Biochemist: The target is a PIN domain-containing protein from Alphaproteobacteria: MSDAVLDSSAVLALLLAEPGADKVRSALPGALLSTVNFAEIVSKLCERGMPADQARAAIETIGVEIVDFDLDQACITGDLRNRTRSAGLSLGDRACLALASSRKLPAITADTAWTTLPNFEIIAIRGSGT

The starting minibinder is: NVIKKIIKKIKKLYKQINRLKKLLISLDKGIKKLEEKMEEEEEEDEEEEELKEEKEEAIMAKRDVAIEIVRLYLAIQELKWELEEEINKNN

All structures and binding effects here are model predictions, not experimental findings.

Take Met60Leu with Lys62Leu, in the binder's second helix. Met60 has no steady partner, while Lys62 rests on target Thr61. Is binding predicted to drop?

Structural biologist: Yes, sharply. No reliable pose emerges, so I can't tell which swap is responsible.

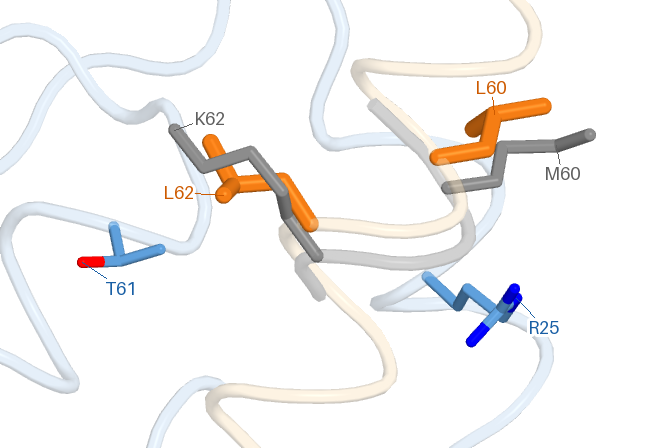
Lys62Leu and Met60Leu near target Arg25 and Thr61, with old side chains gray, new ones orange and target residues blue. Dashes in these pictures mark polar contacts in a single prediction; the description keeps to bonds found in a majority of the models.

Biochemist: In that same helix, Ala66 touches target Thr61, and Gln77 touches target Arg48 and Gly49. Is Ala66Arg with Gln77Ser a predicted improvement?

Structural biologist: No, a big step backward, with no trustworthy placement. Arginine may be too large for alanine's space, though Ser77 could contribute.

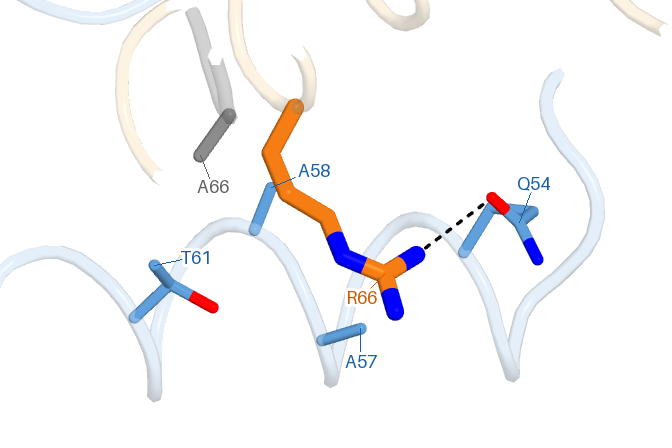
Ala66Arg near target Gln54, Ala57, Ala58 and Thr61.

Biochemist: Ile67 lies against target Leu14 and Leu15, and Leu74 against target Leu16 and Arg48. Does Ile67Val with Leu74Ala help or hurt?

Structural biologist: It's predicted to hurt. Val67 keeps only Leu15, and Ala74 just grazes Arg48. Shortening both probably sacrifices hydrophobic packing.

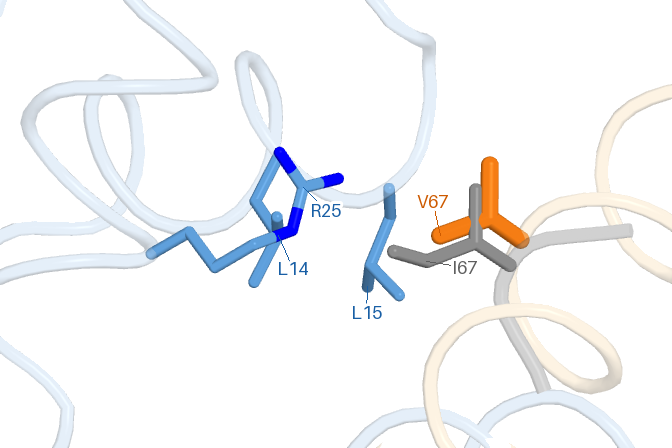
Ile67Val near target Leu14, Leu15 and Arg25.

Biochemist: Does Met60Ala with Ala66Leu, changing the unengaged methionine and the alanine against target Thr61, enhance binding?

Structural biologist: No, predicted binding falls steeply, and the pose is uncertain. Crowding at position 66 is plausible, though not isolated.

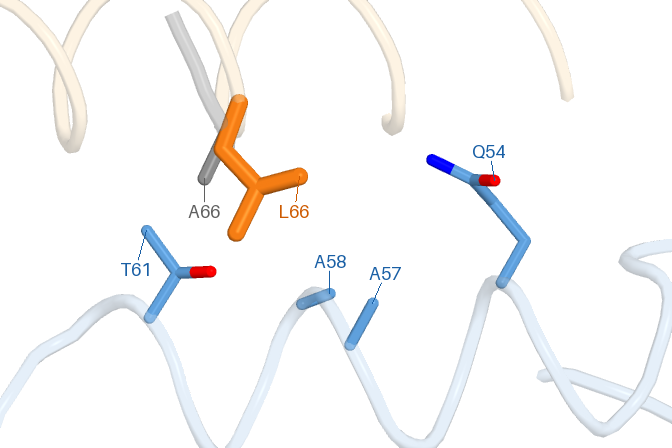
Ala66Leu near target Gln54, Ala57, Ala58 and Thr61.

Biochemist: Neither Tyr14, in the binder's first helix, nor Glu53, in its second, steadily contacts the target. Does Tyr14Gln with Glu53Lys favour or disfavour binding?

Structural biologist: Neither, by prediction. Some contacts shift elsewhere, but both new residues stay off the interface, which likely explains it. The starting design remains the current lead.

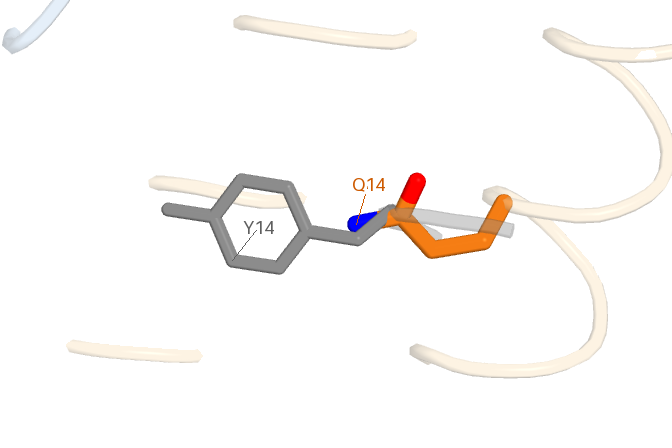
Tyr14Gln, with no target residue close enough to draw.

Biochemist: Ala66Ile with Leu74Ala alters the contacts with target Thr61, Leu16 and Arg48. Is that worth synthesizing for tighter binding?

Structural biologist: No, it's predicted to bind far worse, with no dependable pose. It may crowd one spot while hollowing out another.

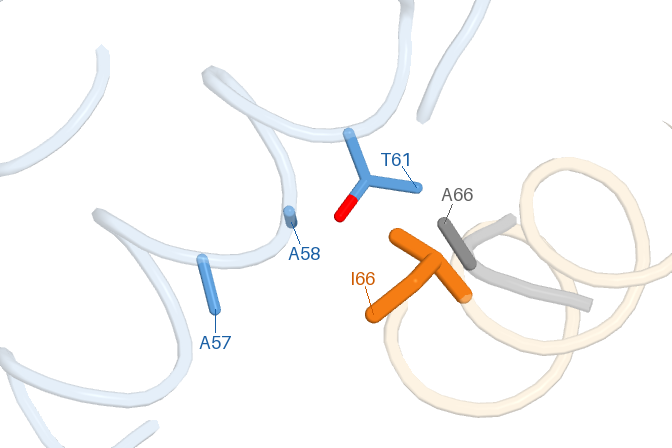
Ala66Ile near target Ala57, Ala58 and Thr61.

Biochemist: Lys21, in the first helix, hydrogen-bonds to target Gln54, and Lys62 meets target Thr61. Assume Lys21Tyr with Lys62Glu. Does predicted binding drop?

Structural biologist: Yes, heavily, and the model can't settle on a pose. Removing two positive charges and adding a negative one might matter.

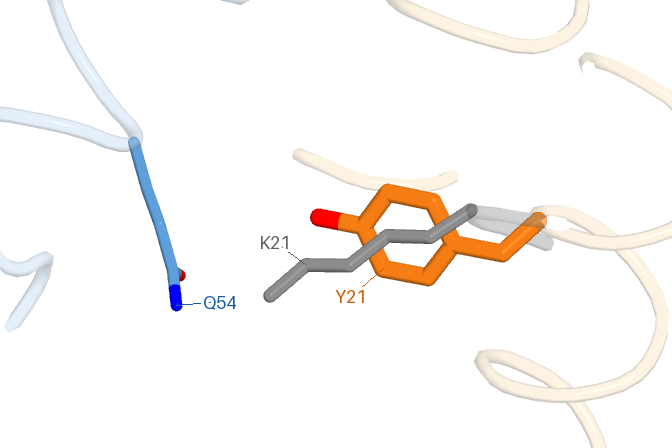
Lys21Tyr near target Gln54.

Biochemist: Does Lys21Phe with Ala66Pro, at the contacts with target Gln54 and Thr61, improve on the current lead?

Structural biologist: No, it's a large predicted setback, without a credible pose. Phenylalanine can't make lysine's hydrogen bond, and proline probably disrupts the helix.

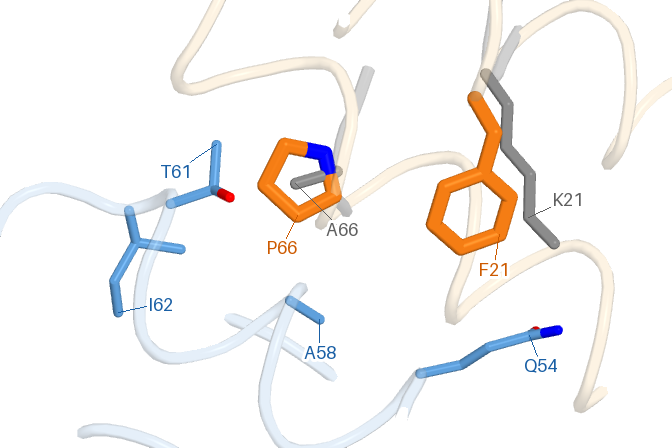
Ala66Pro and Lys21Phe near target Gln54, Ala58, Thr61 and Ile62.

Biochemist: Back to the lysines facing target Gln54 and Thr61: does Lys21Tyr with Lys62Arg help or hurt?

Structural biologist: It hurts in the prediction. Tyr21 finds no steady partner, and Arg62 only brushes Thr61. The loss is milder than with Glu62, suggesting position 62 prefers positive to negative charge.

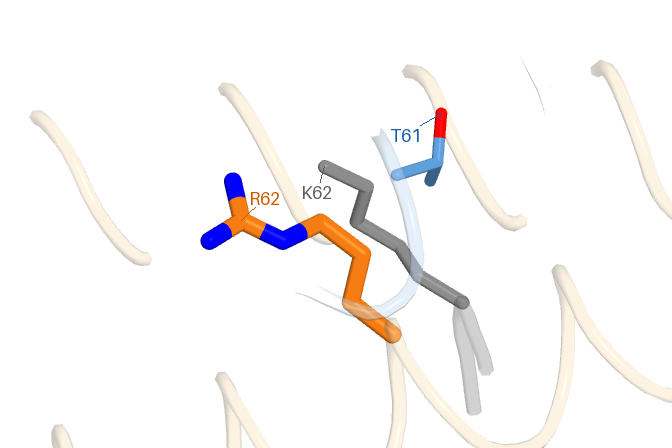
Lys62Arg near target Thr61.

Biochemist: Arg63 lies against target Leu28 and Ile62, hydrogen-bonding to the latter's backbone. Val70 nestles against target Leu15 and Met50. Does Arg63His with Val70Tyr enhance binding?

Structural biologist: No, predicted binding is greatly reduced, with no convincing pose. Histidine may lack arginine's reach, and tyrosine may overfill valine's space.

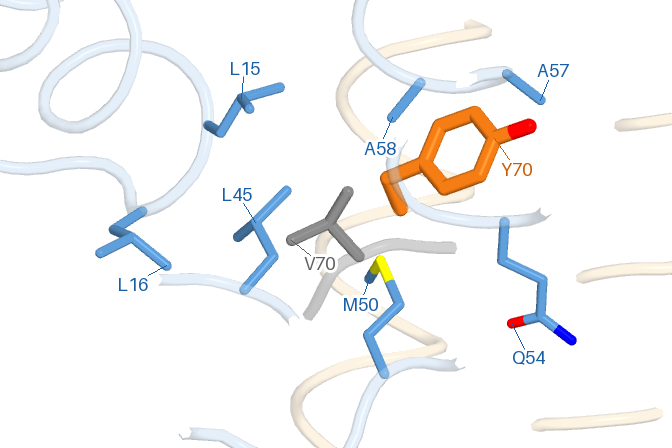
Val70Tyr near target Leu15, Leu16, Leu45, Met50 and Ala58.

Biochemist: And Val70Tyr with Gln77Trp, replacing the valine on target Leu15 and Met50 and the glutamine on target Arg48 and Gly49? Favourable or unfavourable?

Structural biologist: Strongly unfavourable, the model predicts. The binder shifts: Tyr70 lands on target Ala57 and Ala58, and Trp77 on target Met50, Pro51 and Gln54, while binder Tyr73 loses Met50 and Pro51. The bulky rings probably don't fit the original arrangement.

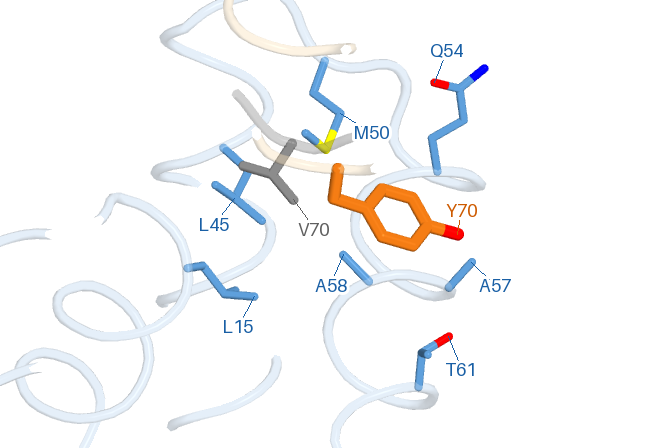
Val70Tyr near target Leu15, Met50, Ala57 and Ala58.

Biochemist: Met60 has no regular partner, and Ile67 touches target Leu14 and Leu15. Is Met60Gln with Ile67Val worth making?

Structural biologist: Likely yes: predicted binding improves, and this becomes the current lead. Gln60 lies against target Arg25 and hydrogen-bonds to it, while Val67 keeps both leucines. Either swap could be responsible, but valine's success here casts suspicion on Leu74Ala in the earlier pairing.

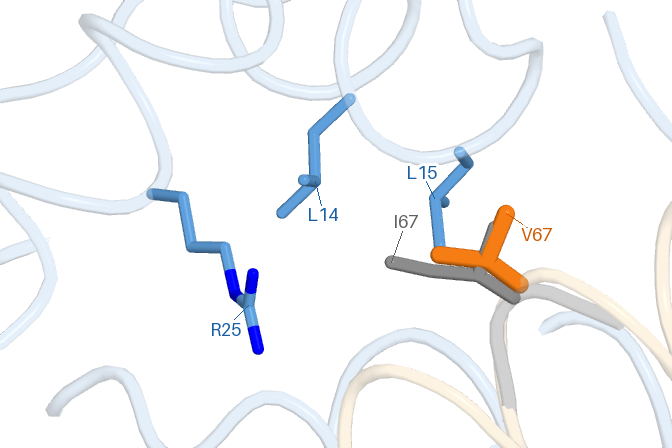
Ile67Val near target Leu14, Leu15 and Arg25.

Biochemist: Suppose we add Arg63Lys and Val70Phe, where arginine holds target Leu28 and Ile62, and valine target Leu15 and Met50. Is binding expected to drop?

Structural biologist: Yes, a long way, and no pose is reliable. Lysine keeps the charge but lacks arginine's broad hydrogen-bonding head, and a ring at 70 again looks too big.

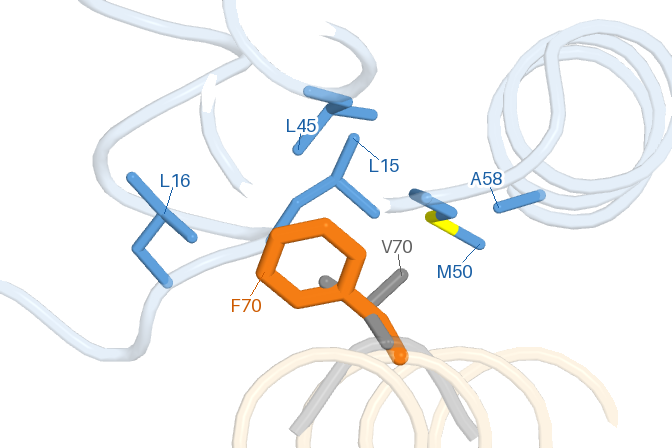
Val70Phe laid onto the earlier design's pose, near target Leu15, Leu16, Leu45, Met50 and Ala58.

Biochemist: Near that Val70 contact, Tyr73 covers target Met50, Pro51 and Gln54. Is Val70Trp with Tyr73Gln an improvement?

Structural biologist: No, it's predicted to be much worse. The binder moves, Trp70 sits on target Ala58, and Gln73 scarcely reaches Gln54. Binder Lys62 and Ala66 both leave target Thr61. I suspect too much bulk at 70 and too little nonpolar surface at 73.

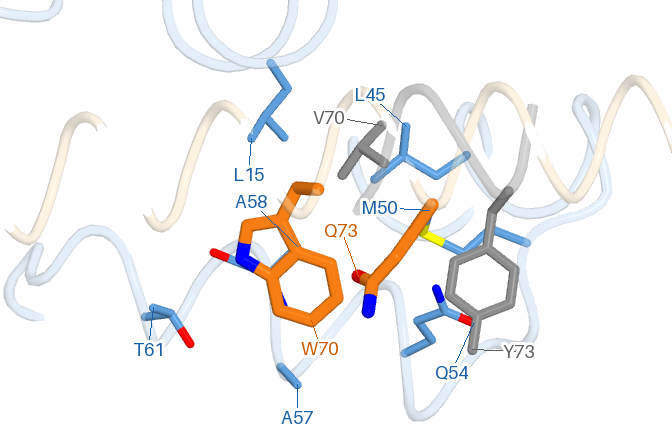
Val70Trp and Tyr73Gln near target Leu15, Met50, Gln54 and Ala58.

Biochemist: Leu72 makes no steady contact, unlike Tyr73 on target Met50, Pro51 and Gln54. Does Leu72Val with Tyr73Phe help or hurt?

Structural biologist: It's predicted to help, and becomes the current lead. Val72 stays unengaged and Phe73 keeps all those partners, so the hydroxyl seems dispensable. Binder Arg71 gains a hydrogen bond to target Leu14's backbone, but that also appears in poorer mutants, so the contacts don't fully explain the gain.

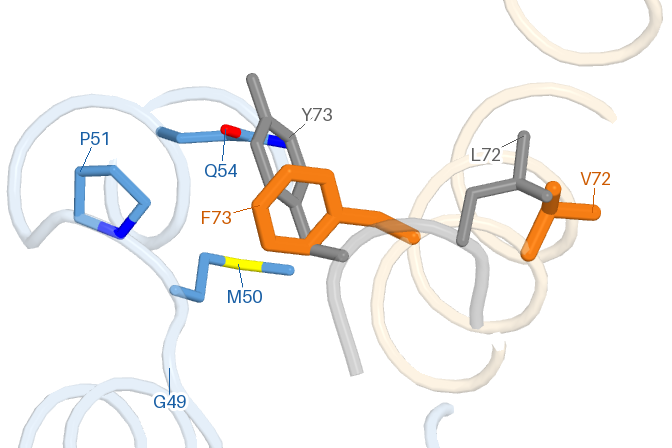
Tyr73Phe and Leu72Val near target Gly49, Met50, Pro51 and Gln54.

Biochemist: Asp64 forms a salt bridge with target Arg25, and Ala66 touches target Thr61. Does Asp64Glu with Ala66Val enhance binding?

Structural biologist: No, it greatly weakens predicted binding. Glu64 loses the bridge despite keeping the charge. Val66 touches target Ala58 as well as Thr61, but binder Val67 loses target Leu15. Extra length and bulk may both disturb a close fit.

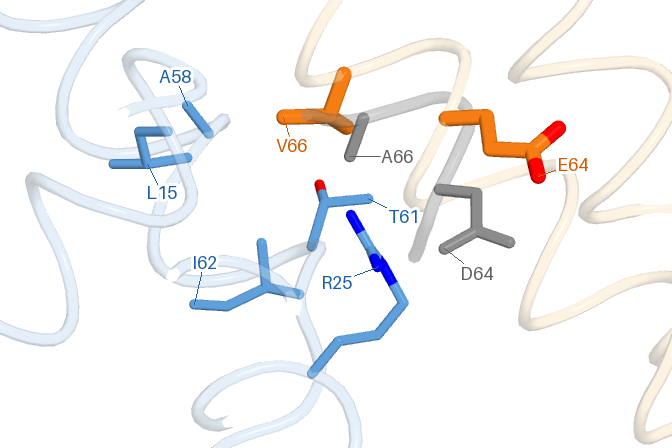
Ala66Val and Asp64Glu near target Leu15, Arg25, Ala58 and Thr61.

Biochemist: The binder's Asp28, in the first helix, has no steady partner, and Gln60 rests on target Arg25. Does Asp28Met with Gln60Met favour or disfavour binding?

Structural biologist: It favours predicted binding, and both swaps are kept. The restored Met60 lies across target Arg25 and Pro29, and Val67 also reaches target Ile62. Nonpolar packing may help, so glutamine seems inessential. Met28 makes no steady contact, though it could act indirectly.

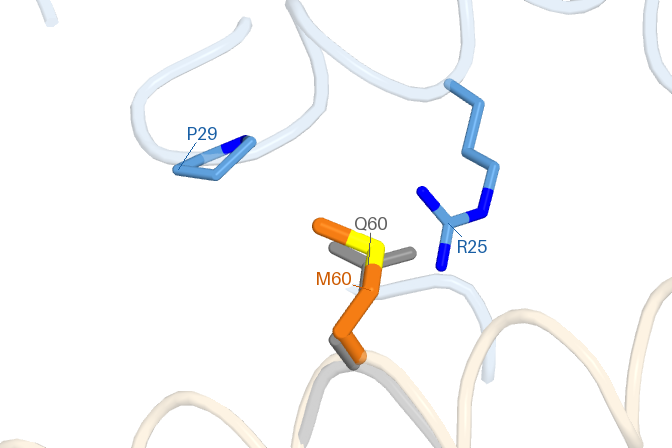
Gln60Met near target Arg25 and Pro29.

Biochemist: Which design is best overall?

Structural biologist: That one, predicted to bind far better than the start, with a confidently modelled interface. It carries Asp28Met, Ile67Val, Leu72Val and Tyr73Phe: NVIKKIIKKIKKLYKQINRLKKLLISLMKGIKKLEEKMEEEEEEDEEEEELKEEKEEAIMAKRDVAVEIVRVFLAIQELKWELEEEINKNN

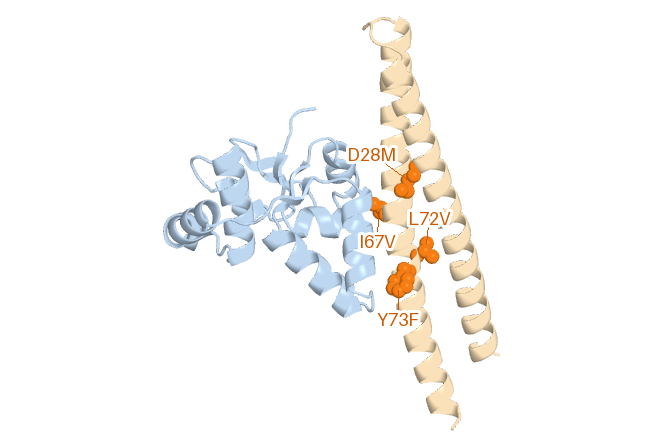
The final complex, with the target pale blue, the binder pale orange and side chains differing from the start as orange spheres.

Biochemist: So what does this target want from a binder?

Structural biologist: The predictions favour a closely fitting second helix with a nonpolar centre. That means small Ala66 against target Thr61, compact Val67 and Val70 around target Leu15, aromatic Phe73 over target Met50 and Pro51, and full-sized Leu74 against target Arg48 and Met50.

Around that centre, they favour Arg63 and Arg71 hydrogen-bonding to the target's backbone, Asp64 pairing with target Arg25, Met60 on target Arg25 and Pro29, and Lys62 on target Thr61.

Avoid enlarging position 66, putting rings at 70 or trimming 74 to alanine, and be wary of replacing the binder's Lys21, Lys62, Arg63, Asp64 or Gln77. Since every mutant pairs two swaps, these single-position preferences remain inferences.